# Nanobody design against an Acidobacteriota copper-binding protein

The surface this nanobody covers is mostly β-strand, with adjoining loops, and mixes acidic and polar side chains with hydrophobic ones. It belongs to a copper-binding protein from Acidobacteriota, and the sequence shown may be a single domain of that protein.

Target: MTRRACATVLLVALALTGISGHEKFKIVGSIVTVHATQLDVKAVDGATYEIDMNETMQVMQGLKKLPQSVLRPGLQVTVDALGHDMFDLEAVLVTLQQK

Starting nanobody: QVQLVESGGGLVQAGGSLRLSCAASGYSISDYSMGWFRQAPGKEREGVAAMHYLGGGALYADSVKGRFTISRDKGKNTVYLQMDSLKPEDTATYYCAAGLRPSGRGRYDQWGQGTQVTVSS

Numbering runs sequentially along each chain rather than by an antibody scheme. All structures and binding effects described here come from prediction, not from experiment.

At the start, the binder's CDR1 reaches target E50, CDR2 lies across the strands and against target F87, and CDR3 meets target T37, Q38, D52 and D88. Each step mutates the working design, the best so far, and is compared with it.

## 1. S33D and G104E

S33D in CDR1 and G104E in CDR3 together rank far worse. Binder S33 had hydrogen-bonded to target E50, and the G104 backbone to target T37. The variant cannot be placed reliably, so its contacts are unknown. Adding negative charge to a binder facing an acidic surface plausibly causes repulsion, though neither mutation is isolated.

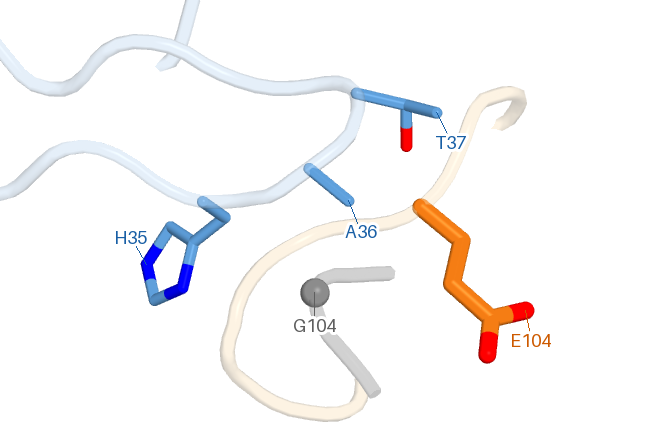
G104E near target H35, A36 and T37, with the variant laid onto the earlier pose, the old side chain gray, the new one orange and target residues blue. Each close-up shows one of several predicted models, with close polar atoms joined by dashes; the discussion ignores those that don't recur across predictions.

## 2. Y53F, G55R and G106Y

Combining Y53F and G55R in CDR2 with G106Y in CDR3 is predicted to weaken binding greatly. Binder Y53 had hydrogen-bonded to target T33 and H35, G55 had grazed target T48, and the G106 backbone had bonded to target Q38. No dependable pose emerges. Phenylalanine lacks tyrosine's hydroxyl and both glycines gain bulk, so several causes are possible.

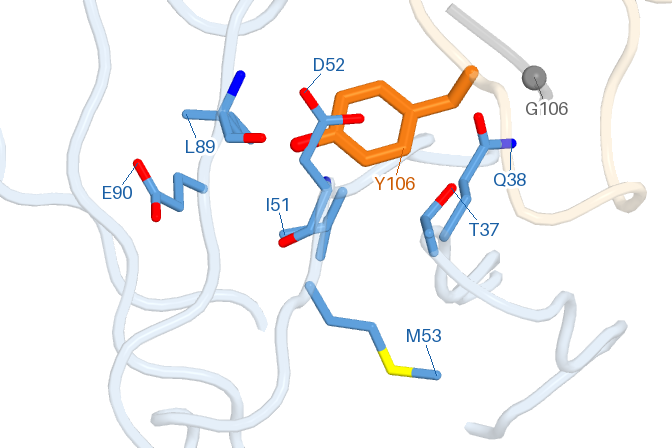
G106Y, with the variant laid onto the earlier pose, near target T37, Q38, D52 and L89.

## 3. G57N

G57N in CDR2 ranks better and becomes the working design. The glycine only brushed target G46, A47 and T48. Asparagine hydrogen-bonds to the backbone of target D45, rests against target G46 and forms a backbone-to-backbone bond with it. A short polar side chain seems well suited to the exposed backbone here.

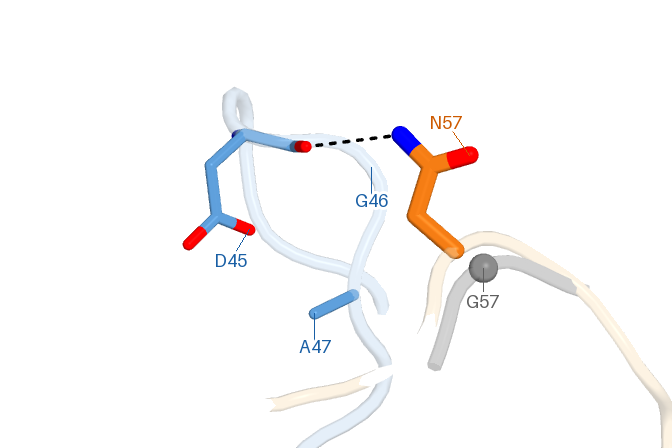
G57N beside target D45, G46 and A47.

## 4. R107Y

Affinity is expected to fall with R107Y in CDR3. The arginine lay against target D52 and formed a salt bridge with it, while also making a backbone hydrogen bond to target Q38. Tyrosine instead bonds to the backbone of target E50 and leans on target F87. These contacts apparently do not make up for losing a positive charge beside an aspartate, and R107 stays.

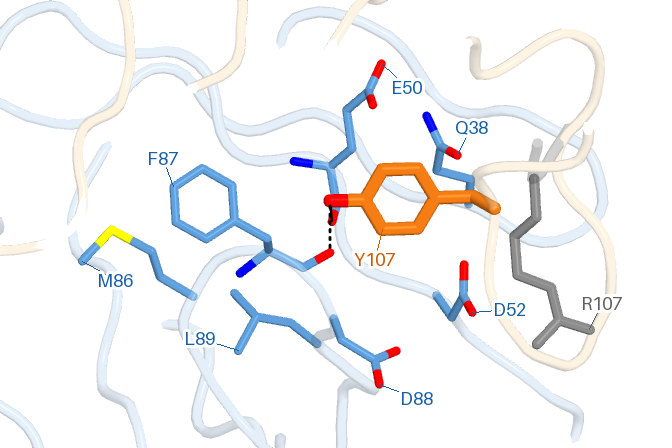
R107Y among target Q38, E50, D52, F87 and D88.

## 5. A58L and G106S

With A58L in CDR2 and G106S in CDR3, the design ranks much worse. Binder residue 58 skims target A47 both before and after. Serine 106 loses the glycine's backbone hydrogen bond to target Q38 and only grazes target D52, and binder R107 loses its Q38 bond too. Glycine may permit a backbone shape that serves these bonds, but the pair is not separated.

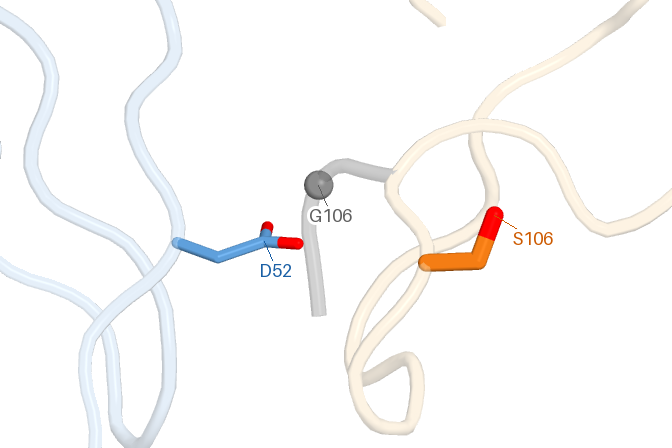
G106S near target D52, with the old binder laid onto the new pose.

## 6. Y53V, G106L and Y108E

Y53V in CDR2, with G106L and Y108E in CDR3, is predicted to weaken binding. In the working design, binder Y53 hydrogen-bonds to target H35 and D40, G106 bonds to target Q38, and Y108 brushes target E50. None of the replacements keeps a lasting contact, and the nanobody shifts.

Binder N57 gains contact with target A47, and L100 with target E50. However, framework F37 leaves target F87, and R107 loses its bond to target Q38 and its salt bridge to target D52, which probably outweighs the gains.

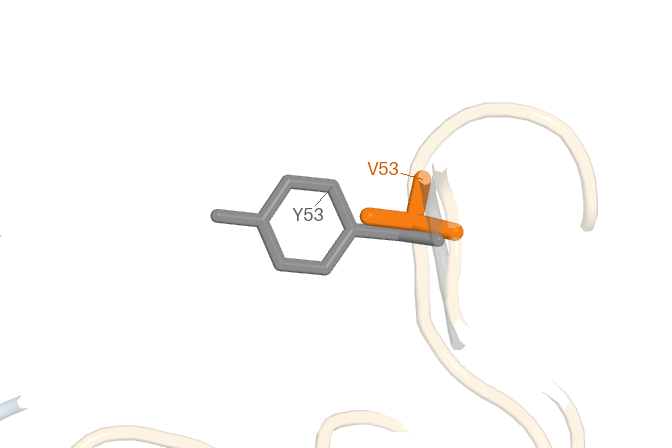
Y53V, with the old binder laid onto the new pose and no target residue near enough to draw.

## 7. A58L and R105K

A large drop in affinity is expected from A58L in CDR2 plus R105K in CDR3. Binder A58 and R105 had only marginal contact, with target A47 and Q38 respectively, and lysine preserves the charge. Yet the variant has no trustworthy pose, which those slight contacts do not explain.

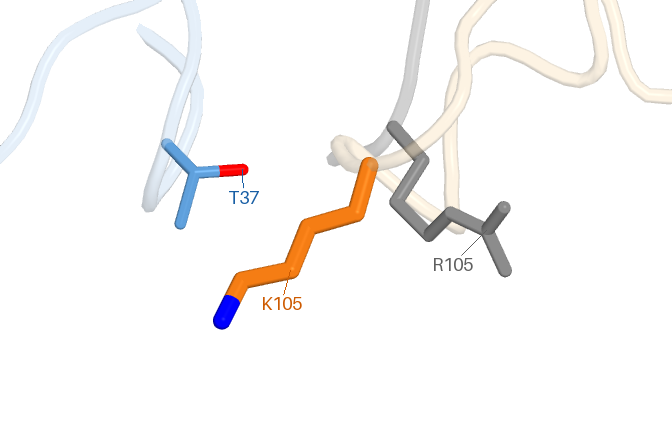
R105K near target T37, with the variant laid onto the earlier pose.

## 8. L59T

L59T in CDR2 ranks worse. Leucine nestles against target Y49, M86 and F87, whereas threonine reaches only Y49. Binder R107 also loses its backbone bond to target Q38. The shorter, more polar side chain likely leaves this hydrophobic patch poorly covered, and L59 is retained.

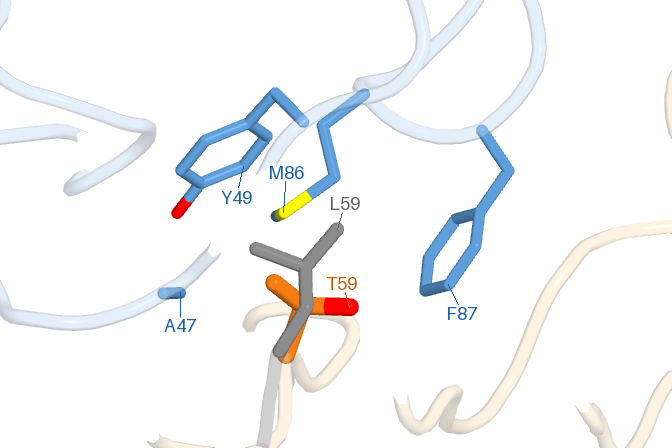
L59T against target A47, Y49, M86 and F87.

## 9. S33G, Y53F and G106A

Binding is predicted to weaken sharply when S33G, Y53F and G106A are made together, one in each CDR. Without their hydroxyls, binder residue 33 loses its hydrogen bond to target E50, and residue 53 its bonds to target H35 and D40. Binder residues 106 and 107 both release target Q38. A new contact between binder N57 and target A47 seems little compensation for polar losses across all the loops.

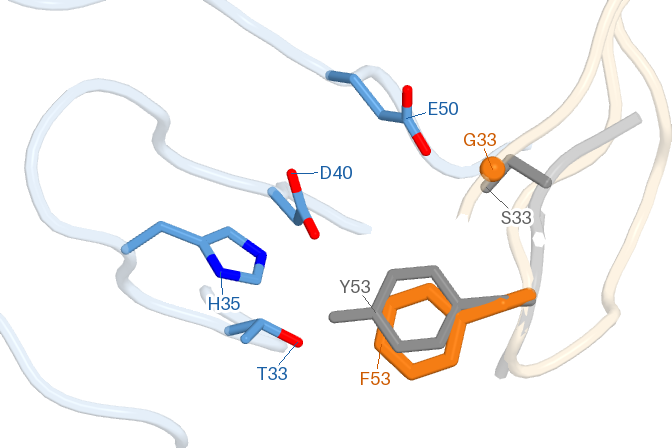
Y53F and S33G near target T33, H35, D40 and E50.

## 10. L54F

On its own, L54F in CDR2 ranks far worse. The leucine made only glancing contact with target V32 and T33, and the phenylalanine variant has no credible placement. The rigid ring may crowd the target or disturb the loop, so a light contact need not mean spare room.

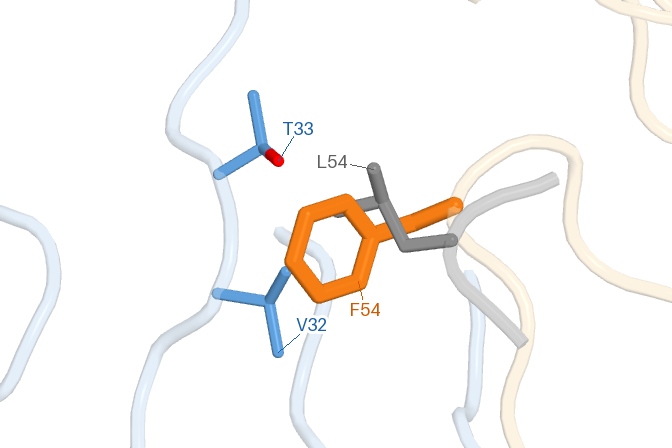
L54F beside target V32 and T33.

## 11. Y53N

Y53N in CDR2 is expected to reduce affinity substantially. The tyrosine's hydrogen bonds to target H35 and D40 disappear, and asparagine finds no stable partner. Binder R101 gains a salt bridge to target E50, while R107 loses its bond to target Q38. Polarity alone appears insufficient at position 53, perhaps because the ring supplies reach and bulk.

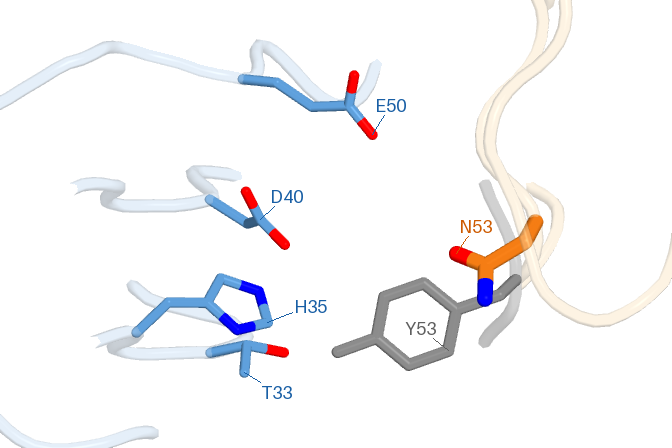
Y53N near target T33, H35, D40 and E50.

## 12. G55R and G106N

The pairing of G55R in CDR2 and G106N in CDR3 ranks worse. Neither new residue engages the target consistently, so the brush with target T48 and the backbone bond to target Q38 are gone. Binder N57 also trades its hold on target D45 and G46 for a hydrogen bond to target T48. Either mutation could be responsible, and the working design still carries only G57N.

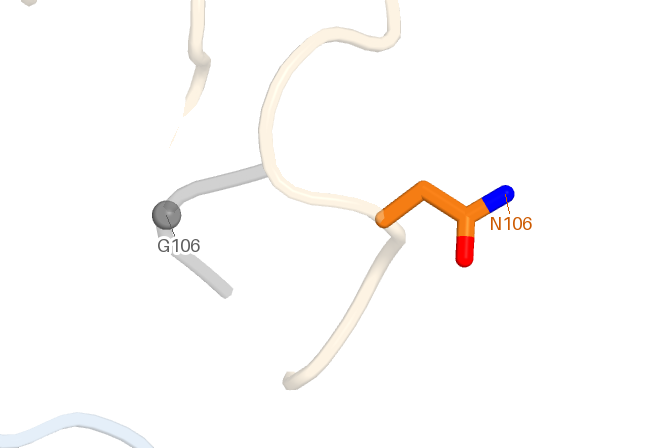
G106N, with the old binder laid onto the new pose and no target residue within drawing range.

## 13. S33T, H52Y and N57S

S33T in CDR1, with H52Y and N57S in CDR2, is predicted to strengthen binding, and all three enter the working design. Threonine keeps the hydrogen bond to target E50 and, with its extra methyl, also presses against that residue. Tyrosine preserves the histidine's bond to target D40 and its contact with target T48 and E50, while adding a bond to target T33 and close contact with target V32 and D40.

Serine 57 gives up target D45 and G46 to hydrogen-bond with target T48, and binder R107 loses its backbone bond to target Q38. The broader coverage by Y52 is a plausible source of the gain, but no mutation is tested alone.

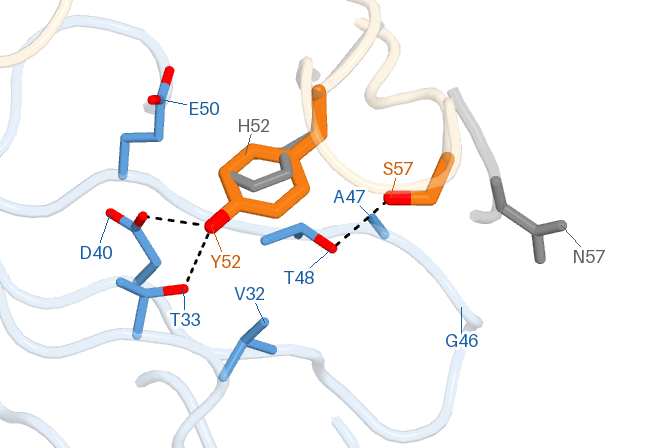
H52Y and N57S facing target V32, T33, D40, G46, T48 and E50.

## 14. T33A and G104Y

T33A in CDR1 and G104Y in CDR3 rank far below the working design. Binder T33 had bonded to and lain against target E50, while G104 by now only skims target T37. The variant's position is too uncertain to read. Losing the hydroxyl, forcing a ring into a glycine site, or both could account for this.

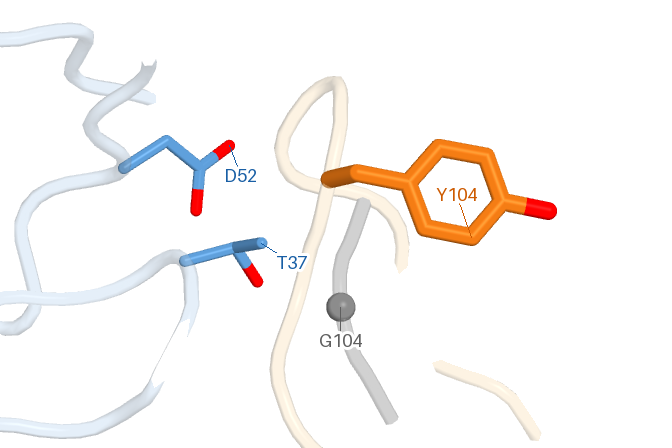
G104Y near target T37 and D52, with the variant laid onto the earlier pose.

## 15. A58L and G106S

A58L and G106S, the CDR2 and CDR3 pair from step 5, are now expected to enhance affinity and are carried forward. Binder residue 58 still just brushes target A47, and residue 106 has no persistent contact before or after. The visible gain is a hydrogen bond from neighboring S57 to the backbone of target T48.

The background may explain the reversal: G106 no longer has a bond to target Q38 to lose, and residue 57 is now serine. Which mutation helps is unresolved.

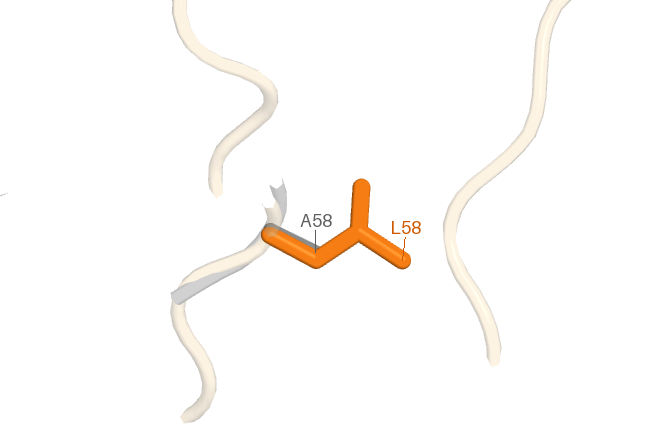
A58L, with no target residue close enough to appear.

## 16. Y53A

Y53A in CDR2 is predicted to weaken binding severely. By this stage the tyrosine only lightly touches target T33, H35, D40 and E50. With alanine those contacts vanish and the nanobody moves. Binder T33 loses its snug fit against target E50, and Y52 loses target V32 and its bond to target T33. Y53 therefore seems to brace its neighbors even when its own contacts are modest.

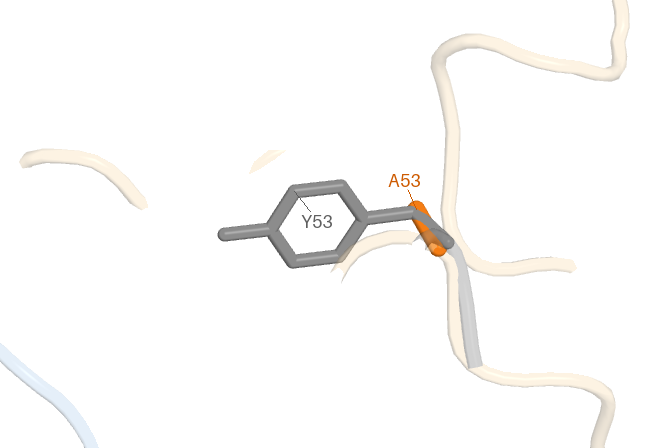
Y53A, with the old binder laid onto the new pose and no target residue near enough to show.

## 17. A50I, Y53K and R107F

A50I and Y53K in CDR2, together with R107F in CDR3, rank far worse. Binder A50 had sat against target F87, and Y53 had kept its light contacts. R107 had lain along target Q38 and E50, bonded to the backbones of target E50 and F87, and formed a salt bridge with target D52. No reliable complex results. Crowding at 50, the missing ring at 53 and the lost charge at 107 could each contribute.

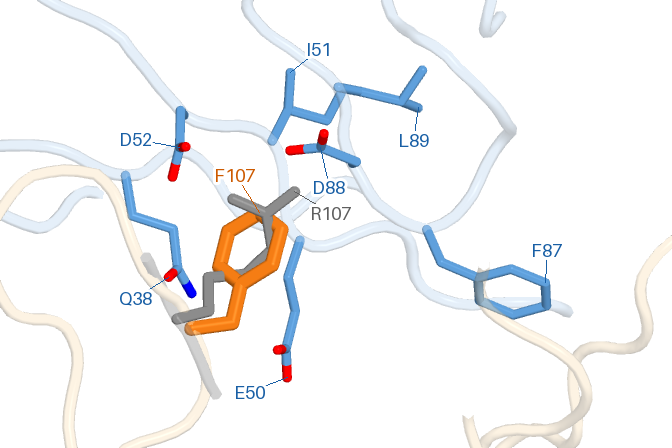
R107F among target Q38, E50, D52, F87 and D88.

## What this target wants from a binder

The best design comes from step 15 and ranks far better than the start, with a confidently predicted interface. Its net mutations are S33T, H52Y, G57S, A58L and G106S.

Final nanobody: QVQLVESGGGLVQAGGSLRLSCAASGYSISDYTMGWFRQAPGKEREGVAAMYYLGGSLLYADSVKGRFTISRDKGKNTVYLQMDSLKPEDTATYYCAAGLRPSGRSRYDQWGQGTQVTVSS

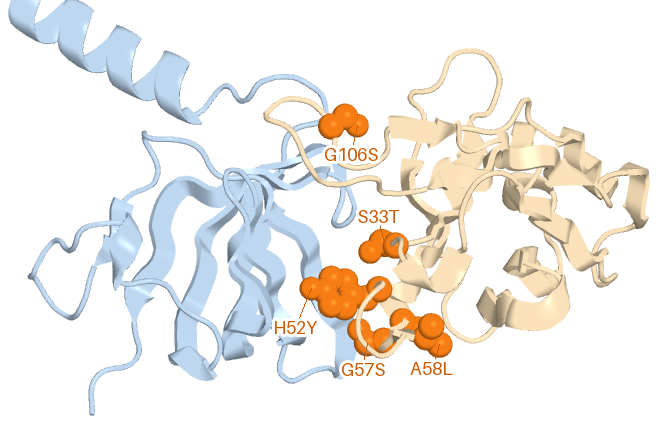
The whole final complex, with the target pale blue, the binder pale orange and side chains that differ from the start shown as orange spheres.

Along the strands, the predictions favor hydroxyl-bearing binder residues: threonine at 33 for target E50, tyrosine at 52 spanning target V32, T33, D40, T48 and E50, and serine at 57 for target T48. Tyrosine is also favored at 53, apparently as a support.

For the hydrophobic patch, they favor leucine at binder position 59 against target A47, Y49, M86 and F87, with A50 and framework F37 also meeting target F87. Arginine at 107 supplies the positive charge for target D52. Backbone bonds from binder G47 to target D85 and from binder S103 to target T37 complete the interface.

The predictions argue against shrinking binder Y53, enlarging L54 to phenylalanine, shortening L59 to threonine or giving up the charge of R107. Added acidic residues and bulky replacements for G55, G104 and G106 also fare poorly, though only tested in combinations. L58 with S106 is favored only after the step 13 mutations, so a pair rejected in one background can be worth revisiting in another.